Mutations in a minibinder designed against a LysR substrate-binding domain-containing protein

The target was a LysR substrate-binding domain-containing protein from Lactococcus piscium.

Target sequence: MSDMAETRKTIDAYYLASPLIDDVQCAYFFVNRDETCPFRQQTLAEFAKDKVVIELDSFENIITCIEAGQGIALLPGYLTETKKLQKWEETSRPITYYSYE

Starting binder sequence: MRIRFKGGKEVDVTEVAREVARRTGRPELAKRVIELFKEAKNESLKEAIAEVAQHISRDDGVPIAQLLTILKEAANQ

Predicted starting complex, target first:
């Protein structure tokens, strides 16, 4: 029974990239500018020390950039079914977020 | 104007800026691109490109995927 309560949810995310990506070493990692975004938090924890990260204001812009072969982003795995994206790594990252229901 | 970025890569940022202006059809961007590269001179070229693209996309409305492509191609020539 939830009244103003947060509900914890988990989704399987993957680092996704375009099949068109040429050089992974030159690729950027993309995150949402929202500091509360759990995909952002996970990506920065894994790669901020070693990789160049670009912050964008929407997931739509992130998807556009990675479909164009510009880089990699941690996104829900189901996007491989509807977008021109593939898993860069097979290992999923369970991403926990909270929703108000 | 040529800038040597962290890691030793040297780029003619005036030529990069001209290519941005040409390919976007926005001649006013050339000066902005040069200024942004100058501000990023202590970073690697990859980091500088990311910063220039983010600023121009955010402030001047050019699609960032387009900017990244132009900047990467122009800086490697």
């Amino acid at each position: 029974m939830s009244d103003m309560a947060e509900t914890r949810k988990t989704i399987d995310a993957y680092y996704l990239a375009s099949p068109l990506i040429d050089d992974v070493q030159c690729a950027y990692f993309f995150v949402n500018r929202d500091e509360t975004c759990p995909f952002r938090q996970q990506t920065l924890a894994e790669f901020a020390k070693d990789k160049v990260v670009i912050e964008l204001d929407s997931f739509e812009n992130i998807i556009t950039c990675i479909e164009a072969g510009q880089g990699i982003a941690l996104l829900p795995g189901y996007l491989t079914e509807t977008k021109k994206l593939q898993k860069w790594e097979e290992t999923s990252r369970p991403i926990t977020y909270y929703s108000y229901e | 104007m040529r800038i040597r970025f962290k890691g030793g890569k040297e780029v003619d940022v005036t030529e990069v800026a001209r290519e941005v202006a040409r390919r976007t059809g926005r001649p006013e961007l050339a000066k902005r691109v040069i200024e942004l590269f100058k501000e990023a001179k202590n970073e690697s070229l990859k980091e500088a490109i990311a910063e220039v693209a983010q600023h121009i996309s955010r402030d001047d409305g050019v699609p960032i995927a387009q900017l990244l492509t132009i900047l990467k191609e122009a800086a490697n020539q």

All structures and binding effects described here were predicted by computation, and none is an experimental result.

The first variant was Lys46His/Glu47Lys/Lys72Arg. In the starting binder, Lys46 lay against target Cys26, Tyr28 and Val52 and hydrogen-bonded to the backbone of Gln25 and Ala27, Glu47 touched Val52, and Lys72 hydrogen-bonded to Gln70. The predicted effect was positive, and all three mutations were carried forward. His46 kept the packing and a main-chain bond to Tyr28, exchanging the bonds to Gln25 and Ala27 for a side-chain bond to Tyr28. Lys47 still touched Val52, while Arg72 added contact with Tyr28 and bonds to the backbone of Cys26 and Gln70. Fuller engagement of Tyr28 may have helped, but no single mutation could be credited.

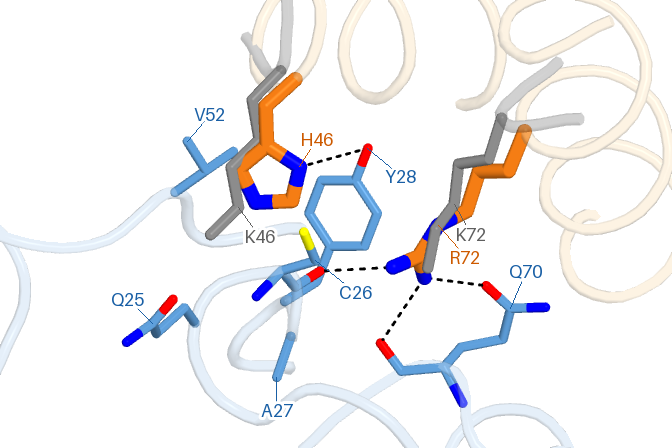
Lys46His and Lys72Arg near target Cys26, Tyr28, Val52 and Gln70, with old side chains gray, new ones orange and target residues blue. The close-ups each come from a single predicted structure, whose polar contacts are dashed; the discussion ignores those that don't recur across predictions.

Ile64Met changed a residue in the binder's fourth helix that touched only target Leu56. This variant outperformed the best design so far in silico and replaced it. Met64 reached Ile54 and Cys65 as well as Leu56, suggesting that a long, unbranched side chain covered this hydrophobic patch more fully.

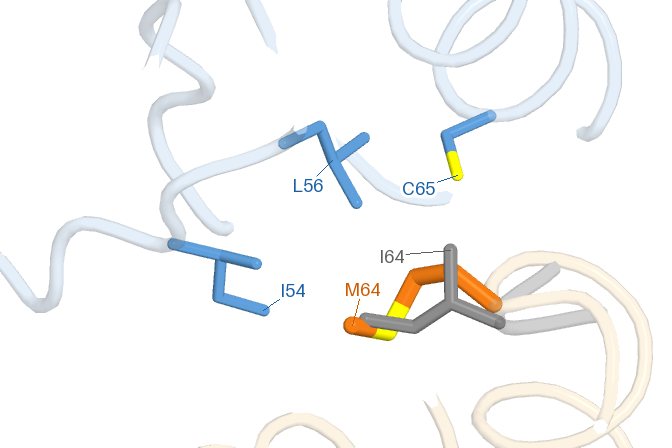
Ile64Met beside target Ile54, Leu56 and Cys65.

In the third helix, Gln54His replaced a glutamine that rested on target Ile54 and hydrogen-bonded to the backbone of Glu55. Predicted affinity was much lower, and Gln54 was retained. Histidine made no lasting contact, probably because its ring could not place a hydrogen-bonding group where the flexible glutamine had placed its amide.

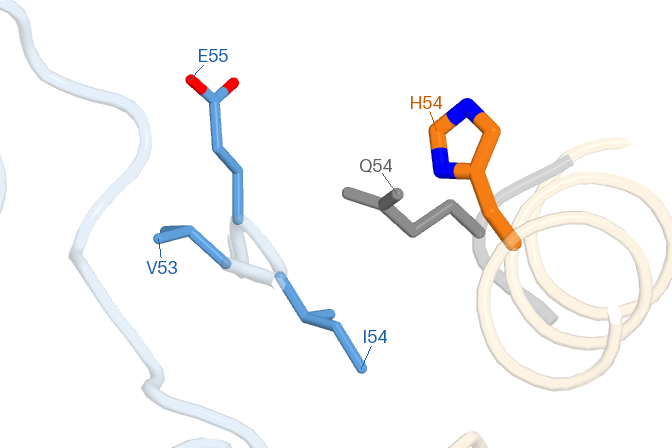
Gln54His beside target Val53, Ile54 and Glu55.

Lys47Phe/Ala50Leu/Thr69Ser altered the binder's contacts with target Val52 (Lys47), Tyr28 and Ile54 (Ala50), and Gln70 (a hydrogen bond from Thr69). The variant was expected to be a much weaker binder and was discarded. No reliable complex was predicted. Leucine may have been too large for the space alanine occupied, although the other mutations could also have been responsible.

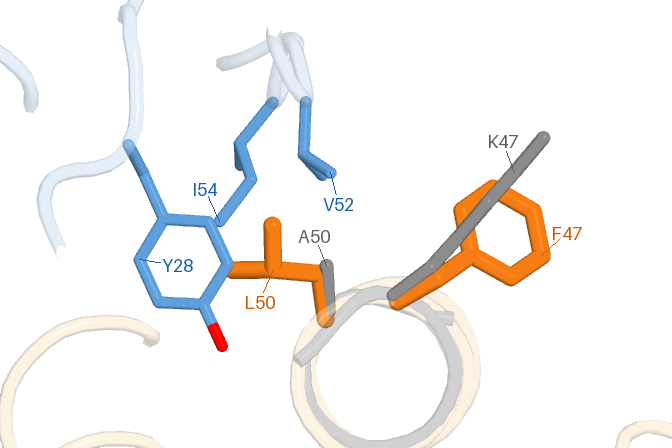
Ala50Leu and Lys47Phe near target Tyr28, Val52 and Ile54, with the variant superposed on the earlier design's pose.

Ile49Thr concerned a third-helix residue that only grazed target Tyr28. The predicted effect was strongly negative, so Ile49 stayed. Thr49 had no persistent target contact, and the binder shifted. His46 lost Cys26 and its main-chain bond to Tyr28, and Lys47 left Val52, while binder Glu51 formed a salt bridge with Arg33 and Gln54 moved to target Leu56 and the Asp57 backbone. Isoleucine may have supported the binder's own helix packing in a way that the smaller, polar threonine could not.

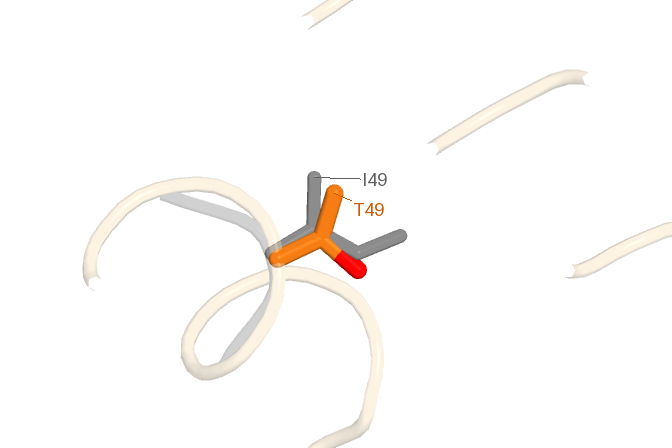
Ile49Thr, with the old binder superposed on the new pose and no target residue near enough to be drawn.

Lys47His/Ala50Leu/Arg72Gln replaced the binder residues touching target Val52 (Lys47), Tyr28 and Ile54 (Ala50), and Cys26, Tyr28 and Gln70 (Arg72). It underperformed severely in silico and was dropped. The binder could not be placed with confidence. This was also true of the earlier variant containing Leu50, which was consistent with crowding there but did not isolate it.

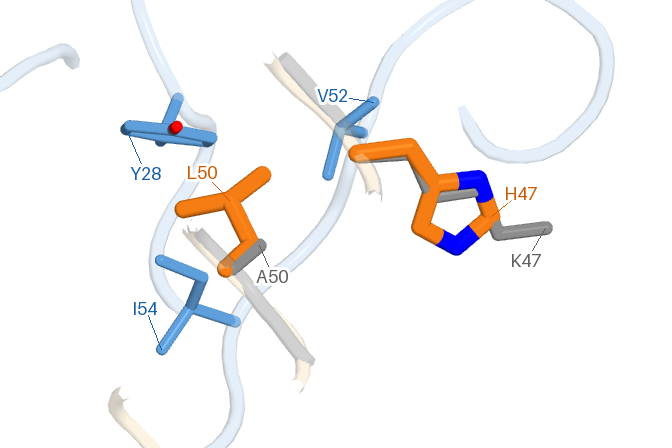
Ala50Leu and Lys47His near target Tyr28, Val52 and Ile54, with the variant superposed on the earlier design's pose.

In Gln54Leu/Ala65Ser/Leu68Phe, the original glutamine contacted target Ile54 and Glu55, the alanine touched Cys65, and the leucine sat among Tyr28, Phe30, Ile54 and Gln70. Predicted affinity fell far below that of the best design so far, and the mutations were set aside. The binding mode was uncertain. Loss of the glutamine's hydrogen bond, a hydroxyl beside Cys65, or a bulky ring at position 68 could each have contributed.

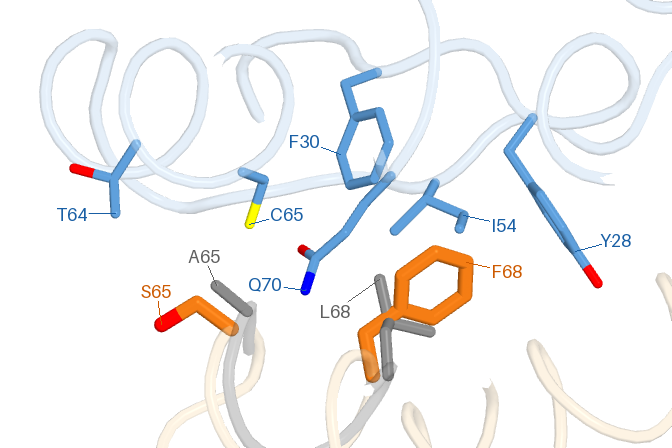
Leu68Phe and Ala65Ser near target Tyr28, Phe30, Ile54, Cys65 and Gln70.

His46Glu replaced the binder ring that lay against target Cys26, Tyr28 and Val52 and hydrogen-bonded to Tyr28. A much weaker binder was expected, and histidine was kept. Glu46 retained only packing and the main-chain bond with Tyr28, and binder Arg72 lost its bond to the Cys26 backbone. A carboxylate was probably ill suited to a site lined by nonpolar groups and backbone carbonyls.

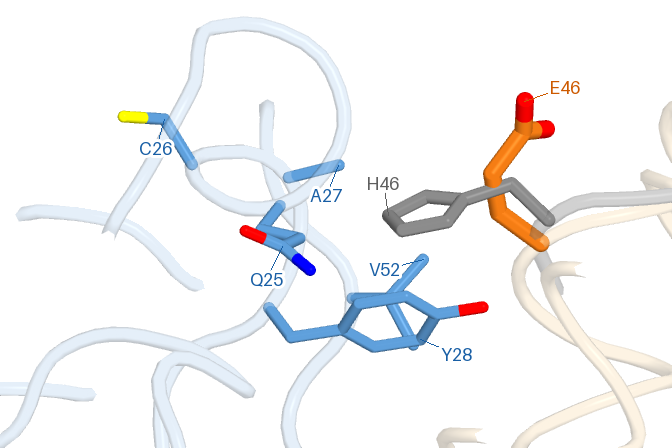
His46Glu beside target Cys26, Ala27, Tyr28 and Val52.

His46Pro removed the same histidine from target Cys26, Tyr28 and Val52. The predicted effect was negative, and the mutation was not adopted. Only the main-chain bond to Tyr28 survived at this position, and binder Lys47 lost Val52. Proline presumably lacked the reach to replace the histidine's packing, and it had no polar side chain to offer Tyr28.

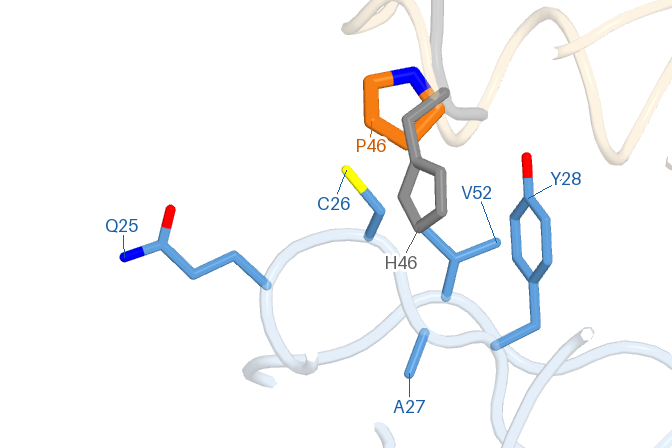
His46Pro beside target Cys26, Ala27, Tyr28 and Val52.

His46Tyr put a larger ring in place of the histidine contacting target Cys26, Tyr28 and Val52. The variant underperformed in silico, leaving His46 in place. Tyr46 preserved the packing and the main-chain bond, and it also touched Ala27 and bonded to its backbone, but the side-chain bond to Tyr28 was gone. That bond, or the compact shape of histidine, may have mattered more than added contact.

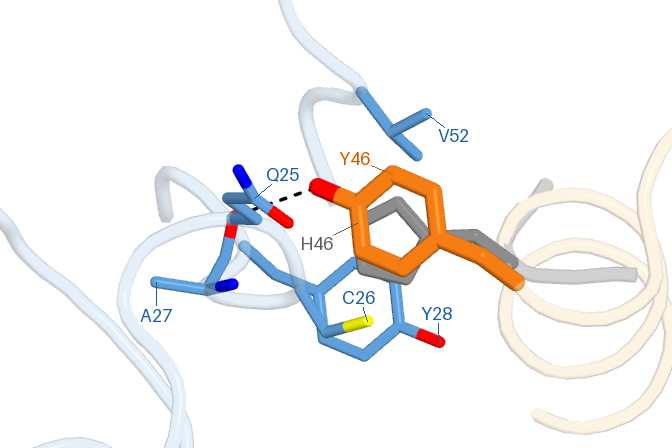
His46Tyr beside target Cys26, Ala27, Tyr28 and Val52.

Gln54Glu converted the binder amide that contacted target Ile54 and the Glu55 backbone into a carboxylate. Predicted affinity was far lower, and the variant was rejected. In a shifted pose, Glu54 formed a salt bridge with Arg33, touched Leu56, and hydrogen-bonded to Asn61 and the backbone of Asp57, close to that residue's negative charge. Binder Arg58 paired with Asp57, but His46 lost Cys26 and its main-chain bond to Tyr28, and Lys47 lost Val52. Glutamate probably could not donate the bond to Glu55, and the new salt bridges apparently did not compensate.

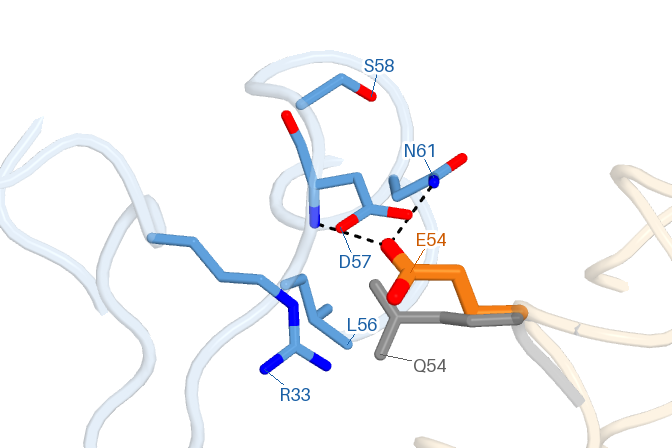
Gln54Glu near target Arg33, Leu56, Asp57 and Asn61, with the old binder superposed on the new pose.

Ala50Ser/Gln54Glu/Arg72Tyr changed the binder residues facing target Tyr28 and Ile54 (Ala50), Ile54 and Glu55 (Gln54), and Cys26, Tyr28 and Gln70 (Arg72). Its predicted effect was strongly negative, and it was not pursued. No dependable pose emerged. Gln54Glu had been damaging alone and may have sufficed, leaving the effects of the other mutations unknown.

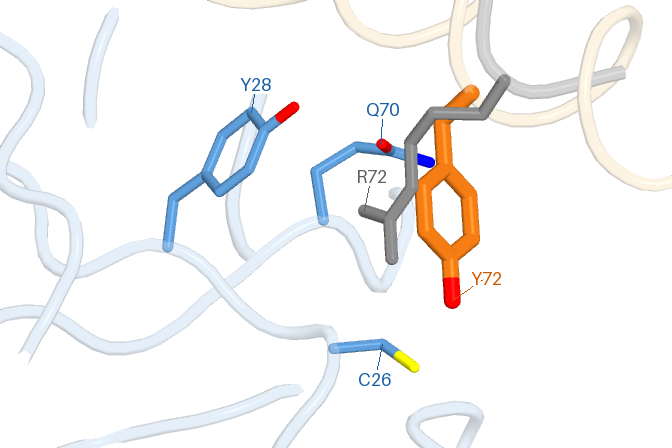
Arg72Tyr near target Cys26, Tyr28 and Gln70.

Ser57Gln lengthened a third-helix residue that had no consistent contact with the target. The variant was expected to be a stronger binder and became the best design so far. Gln57 brushed target Arg33, Leu56 and Asn61. A longer polar side chain might have suited this edge of the interface or stabilized the helix, but such light contacts did not clearly explain the gain.

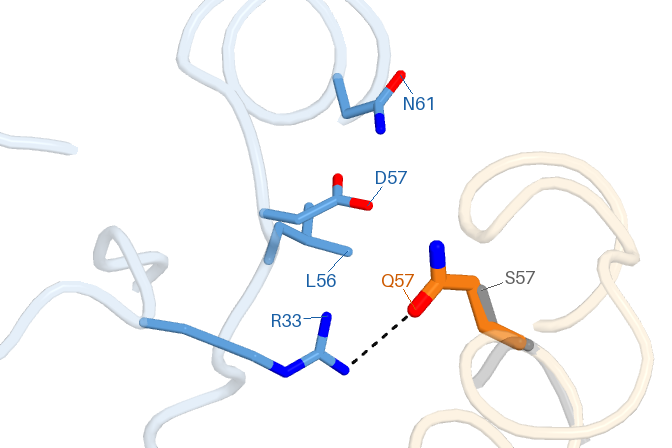
Ser57Gln near target Arg33, Leu56, Asp57 and Asn61.

Gln57Leu/Met64Tyr/Ala65Glu replaced that peripheral glutamine, the methionine on target Ile54, Leu56 and Cys65, and the alanine on Cys65. Predicted affinity dropped sharply, and none of the mutations was kept. The position of the binder was unresolved. A rigid ring and a negative charge may both have fitted the hydrophobic patch poorly, but their effects could not be separated from that of Leu57.

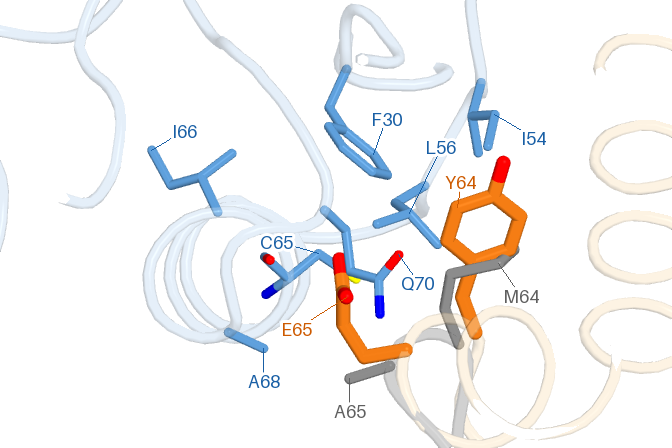
Met64Tyr and Ala65Glu near target Phe30, Ile54, Leu56 and Cys65, with the variant superposed on the earlier design's pose.

Arg72Lys restored the starting residue where the binder's arginine now lay against target Cys26 and Tyr28 and hydrogen-bonded to Gln70 and the Cys26 backbone. Predicted affinity was essentially unchanged, and Arg72 was retained. Lys72 lost Cys26 but still touched Tyr28 and bonded to Gln70, suggesting that either long, basic side chain would serve and that the Cys26 contacts added little.

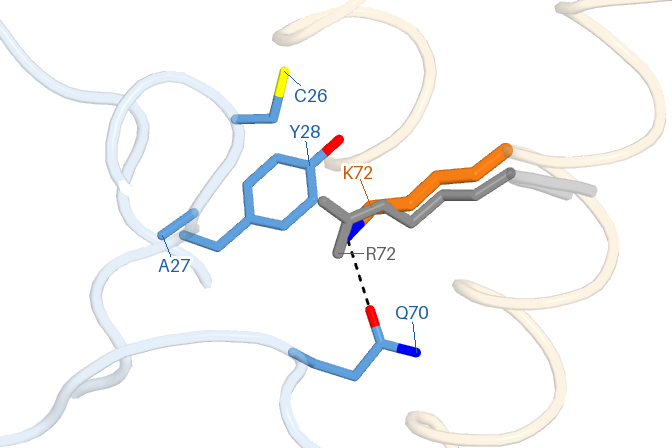
Arg72Lys beside target Cys26, Tyr28 and Gln70.

His46Lys was also a reversion, removing a histidine that touched target Cys26, Tyr28 and Val52 and now bonded to the Ala27 backbone as well as Tyr28. It greatly underperformed the best design so far in silico and was discarded. No trustworthy complex was obtained. This suggested that His46 had contributed to the first variant's gain. Lysine had made clear contacts in the starting design, however, so the size of the penalty probably depended on the other accumulated mutations.

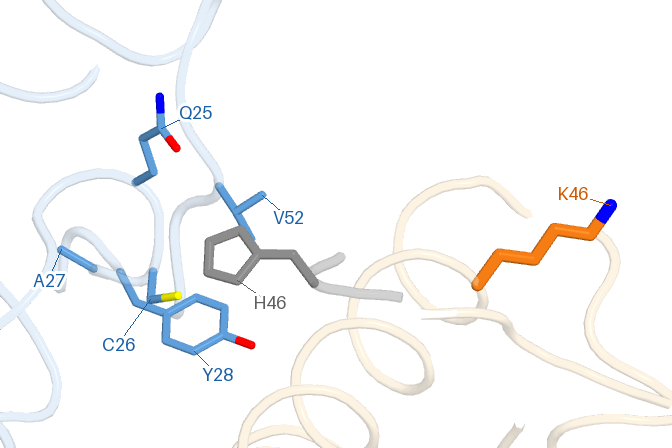
His46Lys near target Cys26, Ala27, Tyr28 and Val52, with the variant superposed on the earlier design's pose.

Met64Leu placed a branched side chain where the binder's methionine spanned target Ile54, Leu56 and Cys65. The result was expected to be a far weaker binder, and Met64 stayed. Leu64 touched Leu56 and Cys65 but, like the original isoleucine, missed Ile54, implying that reach mattered as well as hydrophobicity.

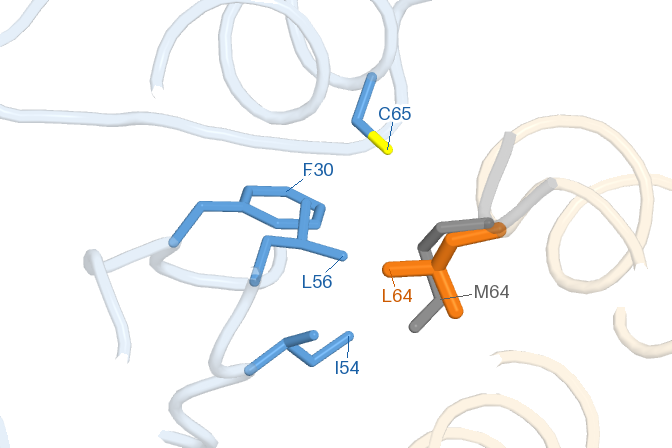
Met64Leu beside target Phe30, Ile54, Leu56 and Cys65.

Met64Thr substituted a short, polar residue for the same methionine on target Ile54, Leu56 and Cys65. The predicted effect was strongly negative, and the variant was dropped. Thr64 kept Leu56 and Cys65 but lost Ile54. Binder Gln57 gained a hydrogen bond to target Asp57, while binder Arg58 approached the similarly charged Arg33. Incomplete coverage of the hydrophobic patch was again a likely cause.

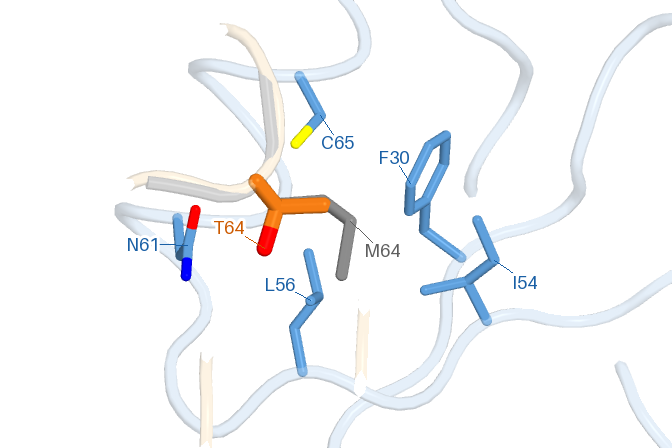
Met64Thr beside target Phe30, Ile54, Leu56 and Cys65.

His46Phe/Gln54Met/Leu68Tyr altered the binder's contacts with target Cys26, Ala27, Tyr28 and Val52 (His46), Ile54 and Glu55 (Gln54), and Tyr28, Phe30, Ile54 and Gln70 (Leu68). Predicted affinity was much lower, and the variant was not retained. No well-defined binding mode was found. Lost side-chain hydrogen bonds at positions 46 and 54 and added bulk at 68 were all plausible causes.

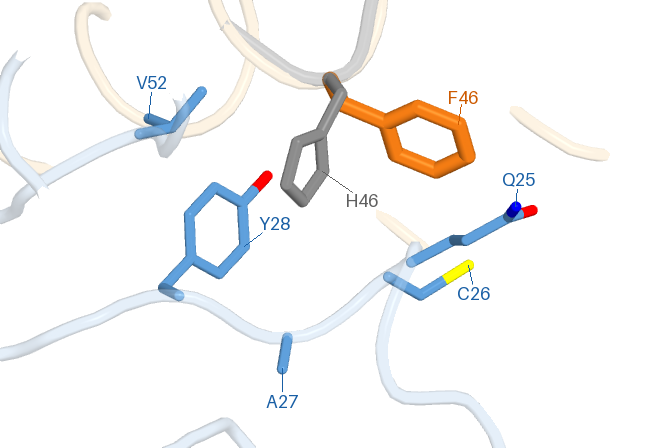
His46Phe near target Cys26, Ala27, Tyr28 and Val52, with the variant superposed on the earlier design's pose.

The best design overall carried Lys46His/Glu47Lys/Ser57Gln/Ile64Met/Lys72Arg. Its interface was modelled with confidence, and it was expected to be a much stronger binder than the starting design.

Final binder sequence: MRIRFKGGKEVDVTEVAREVARRTGRPELAKRVIELFKEAKNESLHKAIAEVAQHIQRDDGVPMAQLLTILREAANQ

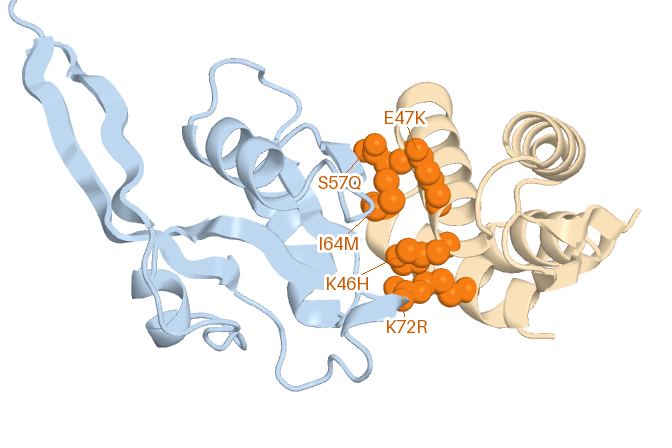
The final complex, with the target pale blue, the binder pale orange and side chains differing from the start shown as orange spheres.

Taken together, the predictions favored a binder that covered target Tyr28, Phe30, Val52, Ile54, Leu56 and Cys65 with closely fitting side chains and hydrogen-bonded to nearby backbone groups. They preferred histidine at binder position 46, for packing and polar contact around Tyr28; glutamine at 54, to bond to the Glu55 backbone; and methionine at 64, long enough to reach target Ile54. Arginine or lysine served at 72, beside Tyr28 and Gln70. Glutamine was preferred to serine at 57, and isoleucine to threonine at 49, although both barely contacted the target. The small Ala50 and Ala65, the aliphatic Leu68, Lys47 on Val52 and Thr69 bonded to Gln70 completed the interface, but these positions were only changed in combination, so their requirements remained uncertain. The predictions argued against acidic residues at 46 and 54, shorter or branched residues at 64 and, more tentatively, extra bulk at 50 and 68. New salt bridges were not favored when they came with a shift away from the contacts around Cys26, Tyr28 and Val52.